Mutations in a minibinder against a parabasalid GNAT family acetyltransferase

A tryptophan projecting from a helix is the most distinctive residue of the site examined on this target, a GNAT family acetyltransferase from Parabasalia. The sequence used may represent one domain of the protein, and the binder was a helical minibinder of 77 residues.

Target sequence: MVSINRWSLDDIWHYSRVNIDPWTETYSIPFYMYYTILWPELAWTTRNNDGNIVGYIIGQADTSTKGEEKGHVTAVTIAEDNRRTGLATLLMGLLEKASDEYFKAQFVDLFVRPTNHSAQTMYNKMGYTLYRTIINYYATLNEDGYDMRKSMPRDDKKKFMIPLPRPVTADELDWKIKH

Starting binder sequence: MSDELLKKLRKQLEKALKESDGTEETYWALMRVFAEFVKENPDLTREEIKKLFKLFLKFFFKASGDDGKEEFEEFFE

This is the structural model for those sequences.
């Protein structure tokens, strides 16, 4: 049994001091504060019966360009013991619904490593597909990034999911805040 | 955003830095000051909050020493 909660300052303080998953980078306190204060509608935690956080999602939205409103999955993490497609799907669904309802998003996107095939498969099952390649997005790994997109219901013809075959640089991205 | 809001937040952050006497206690105090400031000013736009957050970061990394400067630059580059 898990519960769904908003992030609190106590969550940020205590979680940033504990690694949940060796595959997931734990971010700094300012990182969690920034996204949870600016886009609380896109930020959720899940807890087990013991009260421990076993998963979370944070995101951002860009409504600066009318007709191109969008949401972004900044980070989604599920603890290894709780890895089930249901929990990640639940958190992603909350972010997608909020992106649509609060921000009128046409689509939601995310970035993933080309070598992370399991994450790509998971996102494909959720309706995300490759939109474009970002040259050397994961610079410390000397690796490109995949920009994957899923249209929200208001993009009923899925025009924002039509792939762009030409790679882009990080400077060309709309999401200028790095992780 | 007016310079008055920036000055008001700066005073509150300066007070928190001055009245704290430990690194962890200082971080917590700065976090609380910023979160309450945003809560107390519900008409702030997200762009205004981003600008205020830059000020918070300066104080947060000042409390942590010079090591925080690179995280600050990375966060807003």
């Amino acid at each position: 049994m898990v519960s769904i909660n908003r992030w609190s300052l106590d969550d940020i303080w205590h979680y940033s001091r504990v690694n949940i998953d060796p595959w997931t980078e734990t971010y700094s306190i300012p990182f969690y504060m920034y996204y949870t204060i600016l886009w609380p509608e896109l930020a959720w935690t899940t807890r087990n019966n013991d009260g421990n956080i076993v998963g979370y999602i944070i995101g951002q939205a860009d409504t600066s360009t009318k007709g191109e409103e969008k949401g972004h999955v900044t980070a989604v993490t599920i603890a290894e013991d709780n890895r089930r497609t249901g929990l990640a799907t639940l958190l992603m669904g909350l972010l997608e619904k909020a992106s649509d309802e609060y921000f009128k998003a046409q689509f939601v996107d995310l970035f993933v490593r080309p070598t992370n095939h399991s994450a790509q498969t998971m996102y494909n099952k959720m309706g995300y597909t490759l939109y474009r390649t970002i040259i050397n997005y994961y610079a410390t790994l000397n690796e490109d990034g995949y920009d994957m997109r899923k249209s929200m219901p208001r993009d009923d013809k899925k025009k924002f999911m039509i792939p762009l075959p030409r790679p882009v640089t990080a400077d060309e991205l709309d999401w200028k805040i790095k992780h | 955003m007016s310079d008055e809001l920036l000055k008001k937040l700066r005073k509150q952050l300066e007070k928190a830095l001055k009245e704290s006497d430990g690194t962890e206690e200082t971080y917590w105090a700065l976090m609380r000051v910023f979160a309450e400031f945003v809560k107390e000013n519900p008409d702030l736009t997200r762009e205004e909050i981003k600008k205020l957050f830059k000020l918070f970061l300066k104080f947060f990394f000042k409390a942590s020493g010079d090591d925080g400067k690179e995280e600050f630059e990375e966060f807003f580059e």

All structures and outcomes described here were predicted by computation, and none was tested in an experiment.

In the starting design, binder helix 2 lay against that tryptophan, W13, and the target's L9, I12, M33 and I37. Helix 3 ran along target residues I29, P30, M33, Y34 and L38, while helix 4 touched the target's F31 and Y34. Each candidate was made from the parent, meaning the best design up to that point, and compared with it. Mutations always refer to binder residues.

(1) Predicted binding affinity following F34I+K50R turned out far lower. In the parent, binder F34 on helix 2 had packed against the target's M33 and I37, and binder K50 on helix 3 against the target's Y34, L38 and W39. The candidate could not be placed reliably on the target, so its contacts were unknown. A smaller, branched residue at 34 or a bulkier charged tip at 50 might each have spoiled the fit. The pair was discarded.

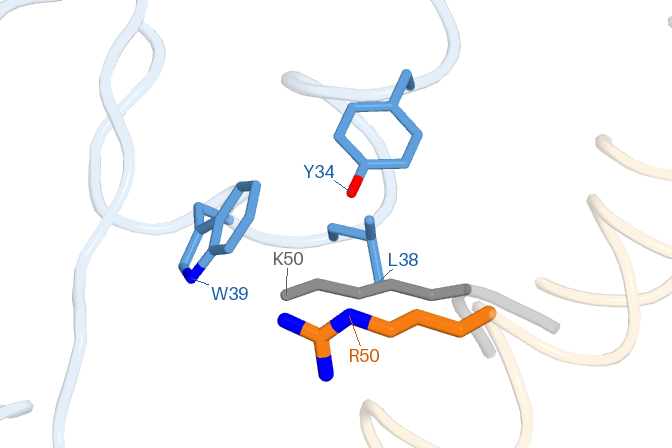
K50R beside target residues Y34, L38 and W39, with the old side chain in gray, the new one in orange and the target's residues in blue. Dashes in these pictures mark polar contacts in a single prediction; only those that persist from model to model count as bonds in the text.

(2) For M31A+F53W, the prediction was weaker binding than the parent's. Binder M31 on helix 2 had reached the target's I12, W13, I29 and M33, of which alanine retained only W13 and M33. On helix 3, W53 kept the phenylalanine's partners, target P30, M33 and Y34. Binder W28 shifted from target L9 to I12 and I29, while binder E24 and Y27 stopped packing on target W13 and binder R32 began to. Removing the methionine plausibly left a hydrophobic gap, although the larger ring at 53 may have contributed. Neither mutation was kept.

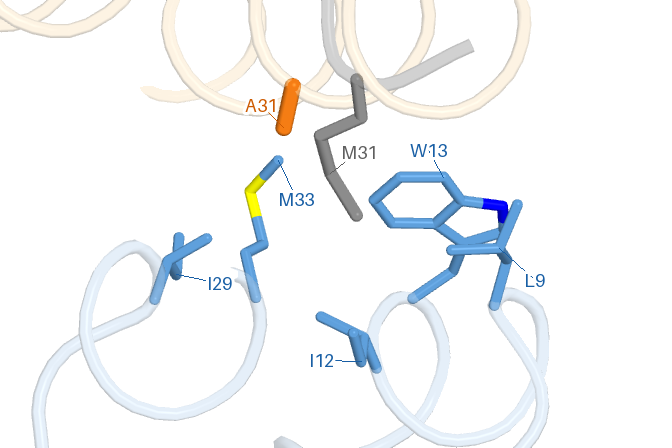
M31A with target residues L9, I12, W13, I29 and M33.

(3) Relative to the parent, R46M made the design a much poorer predicted binder. R46, on binder helix 3, had formed a hydrogen bond to the backbone of target L38 and a salt bridge with target E41, while resting against the target's L38, W39 and F103. No dependable binding mode emerged for the mutant. Methionine has comparable length but neither a charge nor a hydrogen-bond donor, suggesting that nonpolar packing alone was insufficient here. The parent was retained.

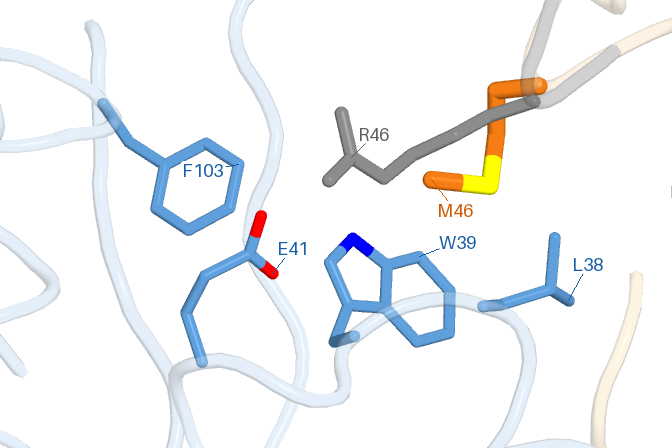
R46M laid onto the parent's pose, with target residues L38, W39, E41 and F103.

(4) Modelled affinity after K50F+F75Q was lower. Of the lysine's target partners, Y34, L38 and W39, F50 kept only Y34. On binder helix 4, F75 had packed on the target's F31 and Y34, whereas Q75 merely grazed the target's C-terminal I177, K178 and H179. Binder R32 gained contact with target L9. Packing thus thinned at both mutated positions, and the loss could not be assigned to either. The candidate was dropped.

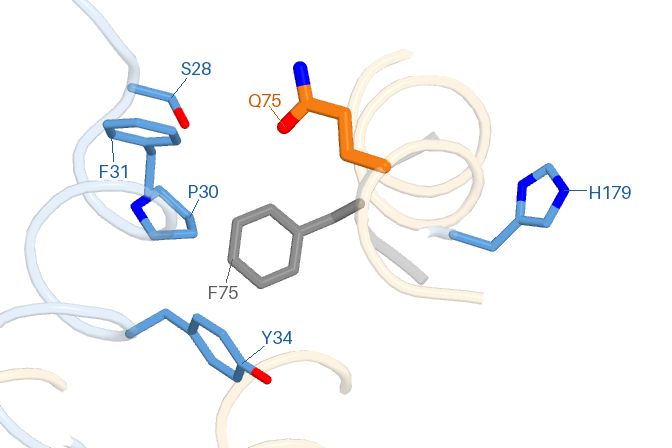
F75Q with target residues S28, P30, F31, Y34 and H179.

(5) With F53G+E71D, computed binding was greatly weakened, and the position of the binder became uncertain. Binder F53 had covered the target's P30, M33 and Y34, while E71 on helix 4 had made no consistent contact. Glycine both removes the ring and tends to destabilize a helix, which made F53G the likelier cause, though it was not tested alone. The parent stood.

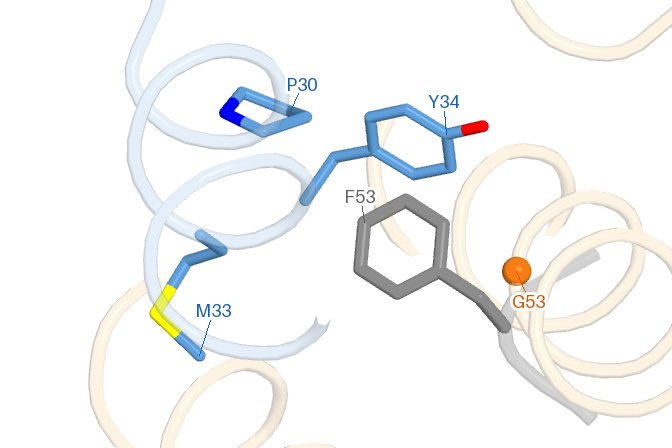
F53G with target residues P30, M33 and Y34.

(6) Compared with the parent, F53K gave a far poorer predicted binder, again without a reliable placement. This single mutation put a flexible, charged side chain where an aromatic ring had met the target's P30, M33 and Y34. That largely nonpolar surface probably could not compensate for burying a charge, and the result was consistent with the loss seen with glycine. F53 was retained.

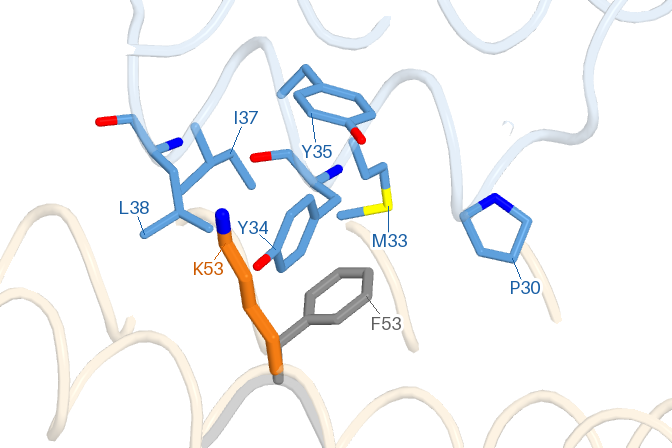
F53K laid onto the parent's pose, with target residues P30, M33, Y34, Y35, I37 and L38.

(7) Predicted affinity following E24W was essentially unchanged. E24, on binder helix 2, had packed on target W13 and formed a salt bridge with target R17. The tryptophan gave up the salt bridge but lay against both residues, and binder R32 picked up target L9. Either the new packing offset the lost charge pair or the position contributed little. The mutation was not adopted.

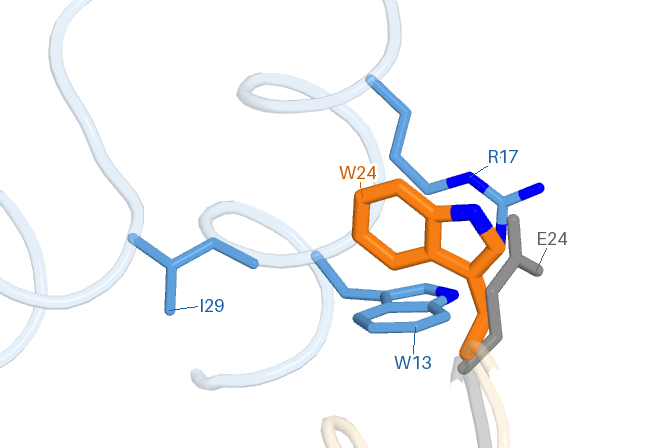
E24W with target residues W13, R17 and I29.

(8) For E24G+E74Q, the prediction was about level with the parent. G24 lost the salt bridge to target R17 and only brushed target W13. On binder helix 4, Q74 packed against target K178, which the glutamate had scarcely reached. Since both a large side chain and none at all were tolerated at 24, its salt bridge appeared dispensable, although Q74 could have masked a small loss. The parent was unchanged.

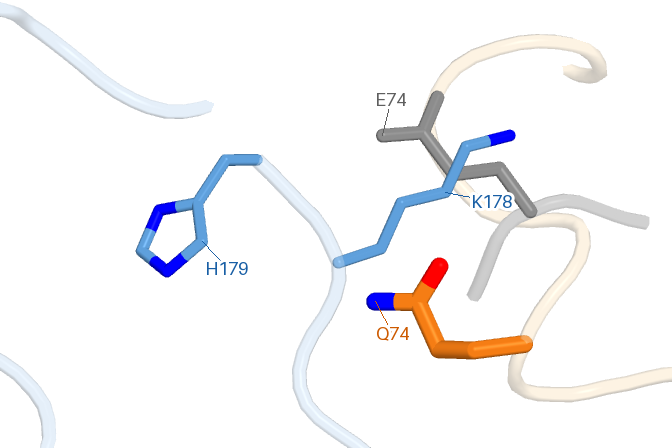
E74Q with target residues K178 and H179.

(9) Relative to the parent, I49K made the design a better predicted binder. I49, on binder helix 3, had simply packed on target L38. The lysine preserved that contact and added a hydrogen bond to the backbone of target I37. Its hydrocarbon stem could stand in for isoleucine while its amino group reached a backbone carbonyl, the probable source of the gain. This candidate became the parent.

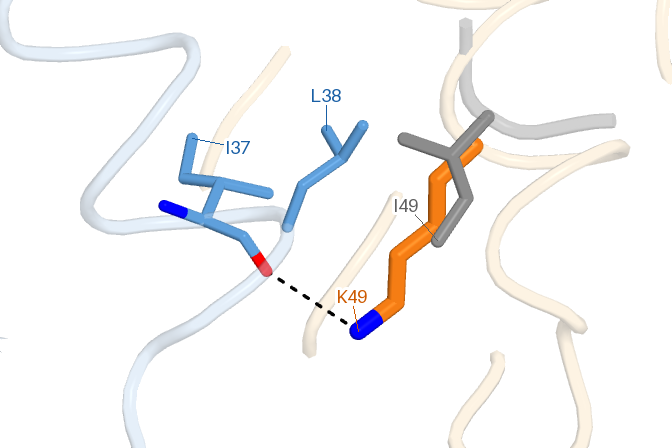
I49K with target residues I37 and L38.

(10) Computed affinity after A35L remained about the same. A35, on binder helix 2, had touched only target L9, and leucine extended to target M33 as well. Binder W28 gained target I29, and binder K39 gained packing on target L9 and a salt bridge with target D10. However, binder E24 and Y27 lost contact with target W13, and the salt bridge from E24 to target R17 broke. These changes may have cancelled, and the mutation was set aside.

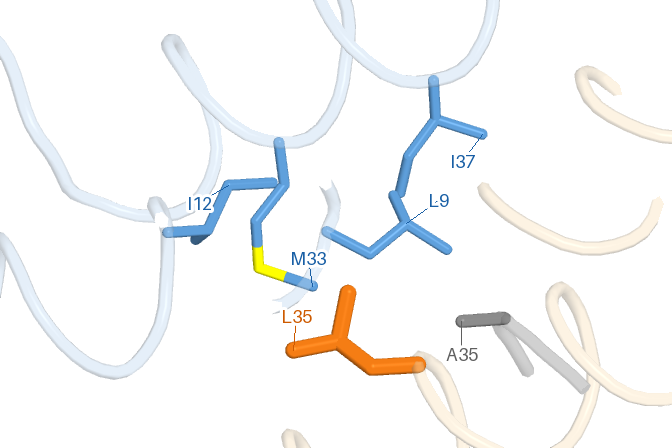
A35L with target residues L9, I12, M33 and I37.

(11) With R32Y+V38T, both on helix 2, predicted binding matched the parent's closely. Y32 packed on target L9, with which the arginine had only marginal contact. T38, similar in shape to valine, kept the contact with target I37. Neither the added ring nor the added hydroxyl found a new partner, in keeping with the neutral outcome. Neither was carried forward.

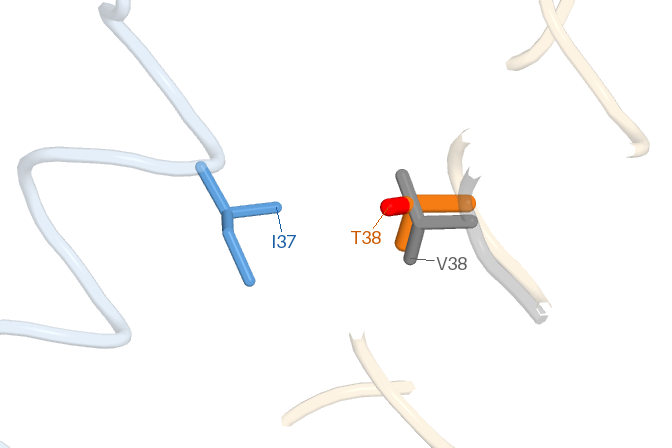
V38T with target residue I37.

(12) Compared with the parent, A35W+F75K produced a better predicted binder. Where alanine had met only target L9, binder W35 spread across the target's S8, L9, I12, M33 and I37. Binder K75 gave up the phenylalanine's packing on target Y34 and formed hydrogen bonds involving the backbone at target K178 and H179. Binder K49 also gained packing on target I37, and binder E24 on target R17. The indole may have filled a hydrophobic patch that leucine only partly covered, but its effect could not be separated from that of K75. Both mutations entered the parent.

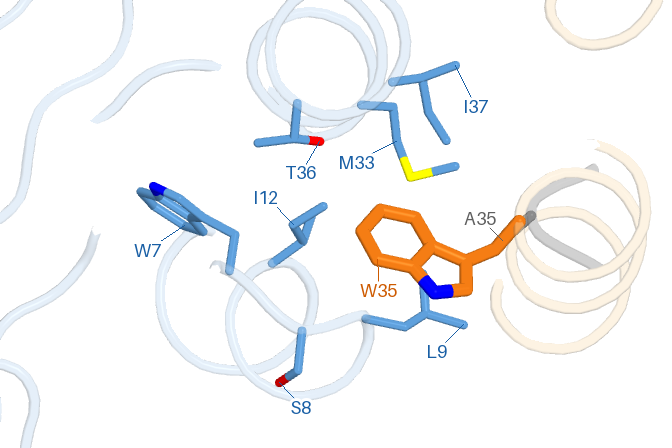
A35W with target residues W7, S8, L9, I12, M33, T36 and I37.

(13) Modelled affinity following W28I+F76Y showed no clear change. On binder helix 2, I28 kept target W13 but lost the tryptophan's contacts with target L9 and D10. On helix 4, Y76 retained the target's F31 and Y34, added P30 and K178, and formed a hydrogen bond to the F31 backbone. Binder F72 lost contact with target P30. A gain at 76 may have balanced losses elsewhere, and the pair was not adopted.

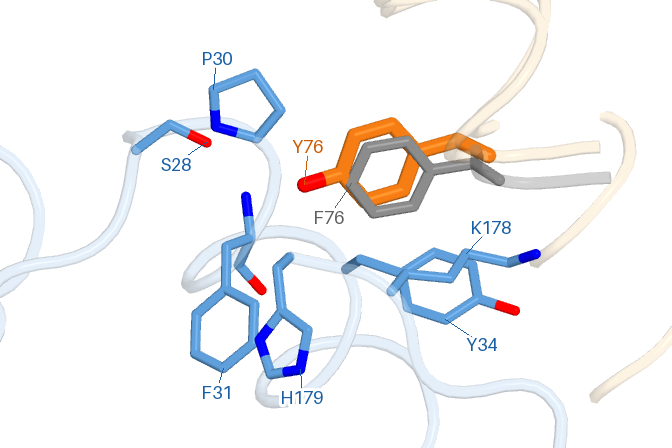
F76Y with target residues S28, P30, F31, Y34, K178 and H179.

(14) For Y27F+K50W, predicted binding was weakened. F27, on binder helix 2, met target W13 as the tyrosine had. Binder K50 had rested on target L38 in this parent, whereas W50 lay on target Y34 instead. Binder F61 gained target P30, and binder F76 gained target Y35 and I177. Every candidate that replaced K50 had lost ground, which pointed toward that position, although each carried a second mutation. The candidate was discarded.

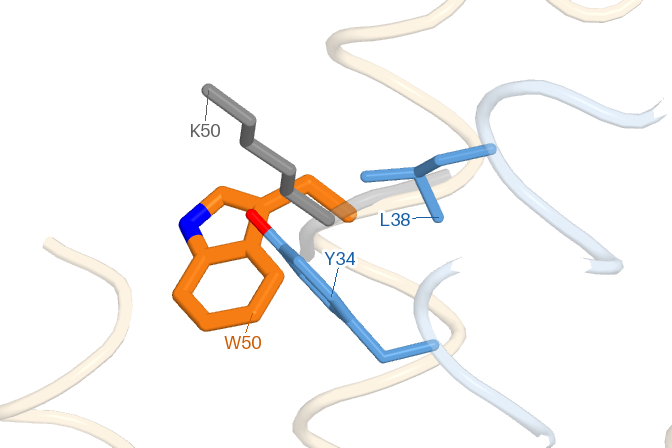
K50W with target residues Y34 and L38.

(15) Relative to the parent, E24D+R46N gave a roughly equivalent predicted binder. Binder D24 kept the packing on target W13 and the salt bridge with target R17. Binder N46 lost the arginine's salt bridge with target E41 and its packing on target W39 and F103, yet lay against target L38 and preserved the hydrogen bond to its backbone. The contrast with R46M suggested that this hydrogen bond mattered more than the charge, though the two were tested in different parents. The parent was kept.

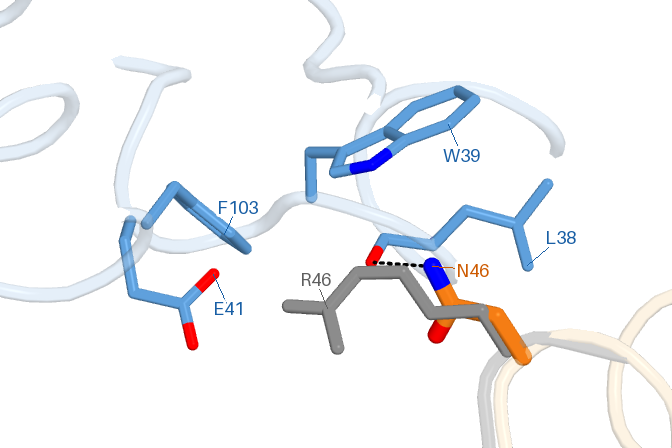
R46N with target residues L38, W39, E41 and F103.

(16) Predicted affinity following R32Q was about the same. Glutamine packed on target L9, as the binder's arginine did in this parent. Together with the earlier tyrosine, this suggested that the contact required neither a positive charge nor a particular shape. R32 stayed in place.

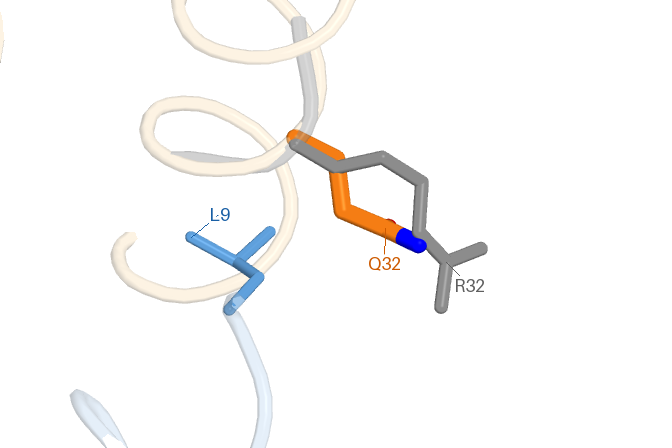
R32Q with target residue L9.

(17) With Y27M+F56W, computed binding improved over the parent. Binder M27 maintained the tyrosine's contact with target W13. On helix 3, F56 had touched only target M33, while W56 reached target P30 as well. Aromatic rings pack well against proline, so the wider indole was a plausible source of the gain, but a contribution from M27 could not be excluded. Both mutations were retained.

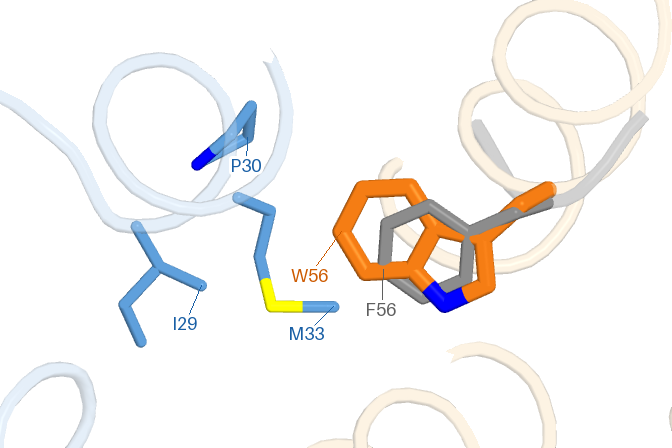
F56W with target residues I29, P30 and M33.

Candidate 17 was the best design overall. It carried Y27M+A35W+I49K+F56W+F75K, was predicted to bind far better than the starting design, and had a confidently modelled interface.

Final binder sequence: MSDELLKKLRKQLEKALKESDGTEETMWALMRVFWEFVKENPDLTREEKKKLFKLWLKFFFKASGDDGKEEFEEKFE

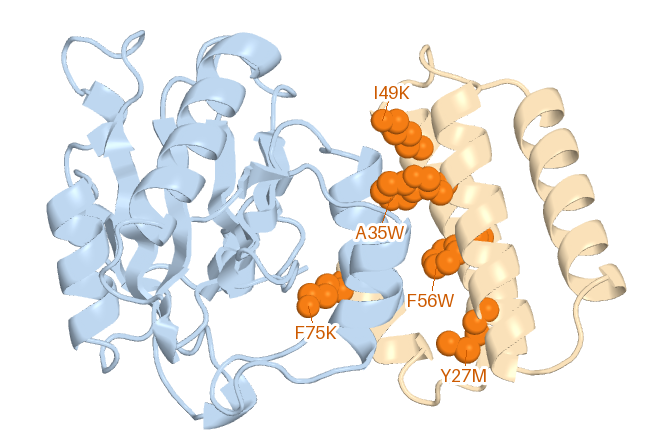
The final complex, with the target in pale blue, the binder in pale orange and side chains that differ from the start as orange spheres.

The predictions favored broad hydrophobic coverage of the target's L9, I12, W13, I29, P30, M33, Y34 and I37. Binder F53 had the clearest support, and designs with glycine or lysine there fared far worse. A long nonpolar side chain at binder position 31 and tryptophans at 35 and 56 also appeared suitable, although that evidence came from paired mutations. Leucine at 35 brought no gain. The role of binder K75 was uncertain, since its hydrogen bonds were not among the final design's contacts.

At the target's I37 and L38, the predictions favored side chains able to donate hydrogen bonds to the backbone: lysine at binder position 49, and arginine or asparagine at 46. They argued against methionine at 46 and, less directly, against replacing binder K50 or shrinking binder F34. Binder positions 24 and 32 tolerated varied side chains, and the salt bridges to target R17 and E41 appeared to matter less than hydrophobic packing and backbone hydrogen bonds.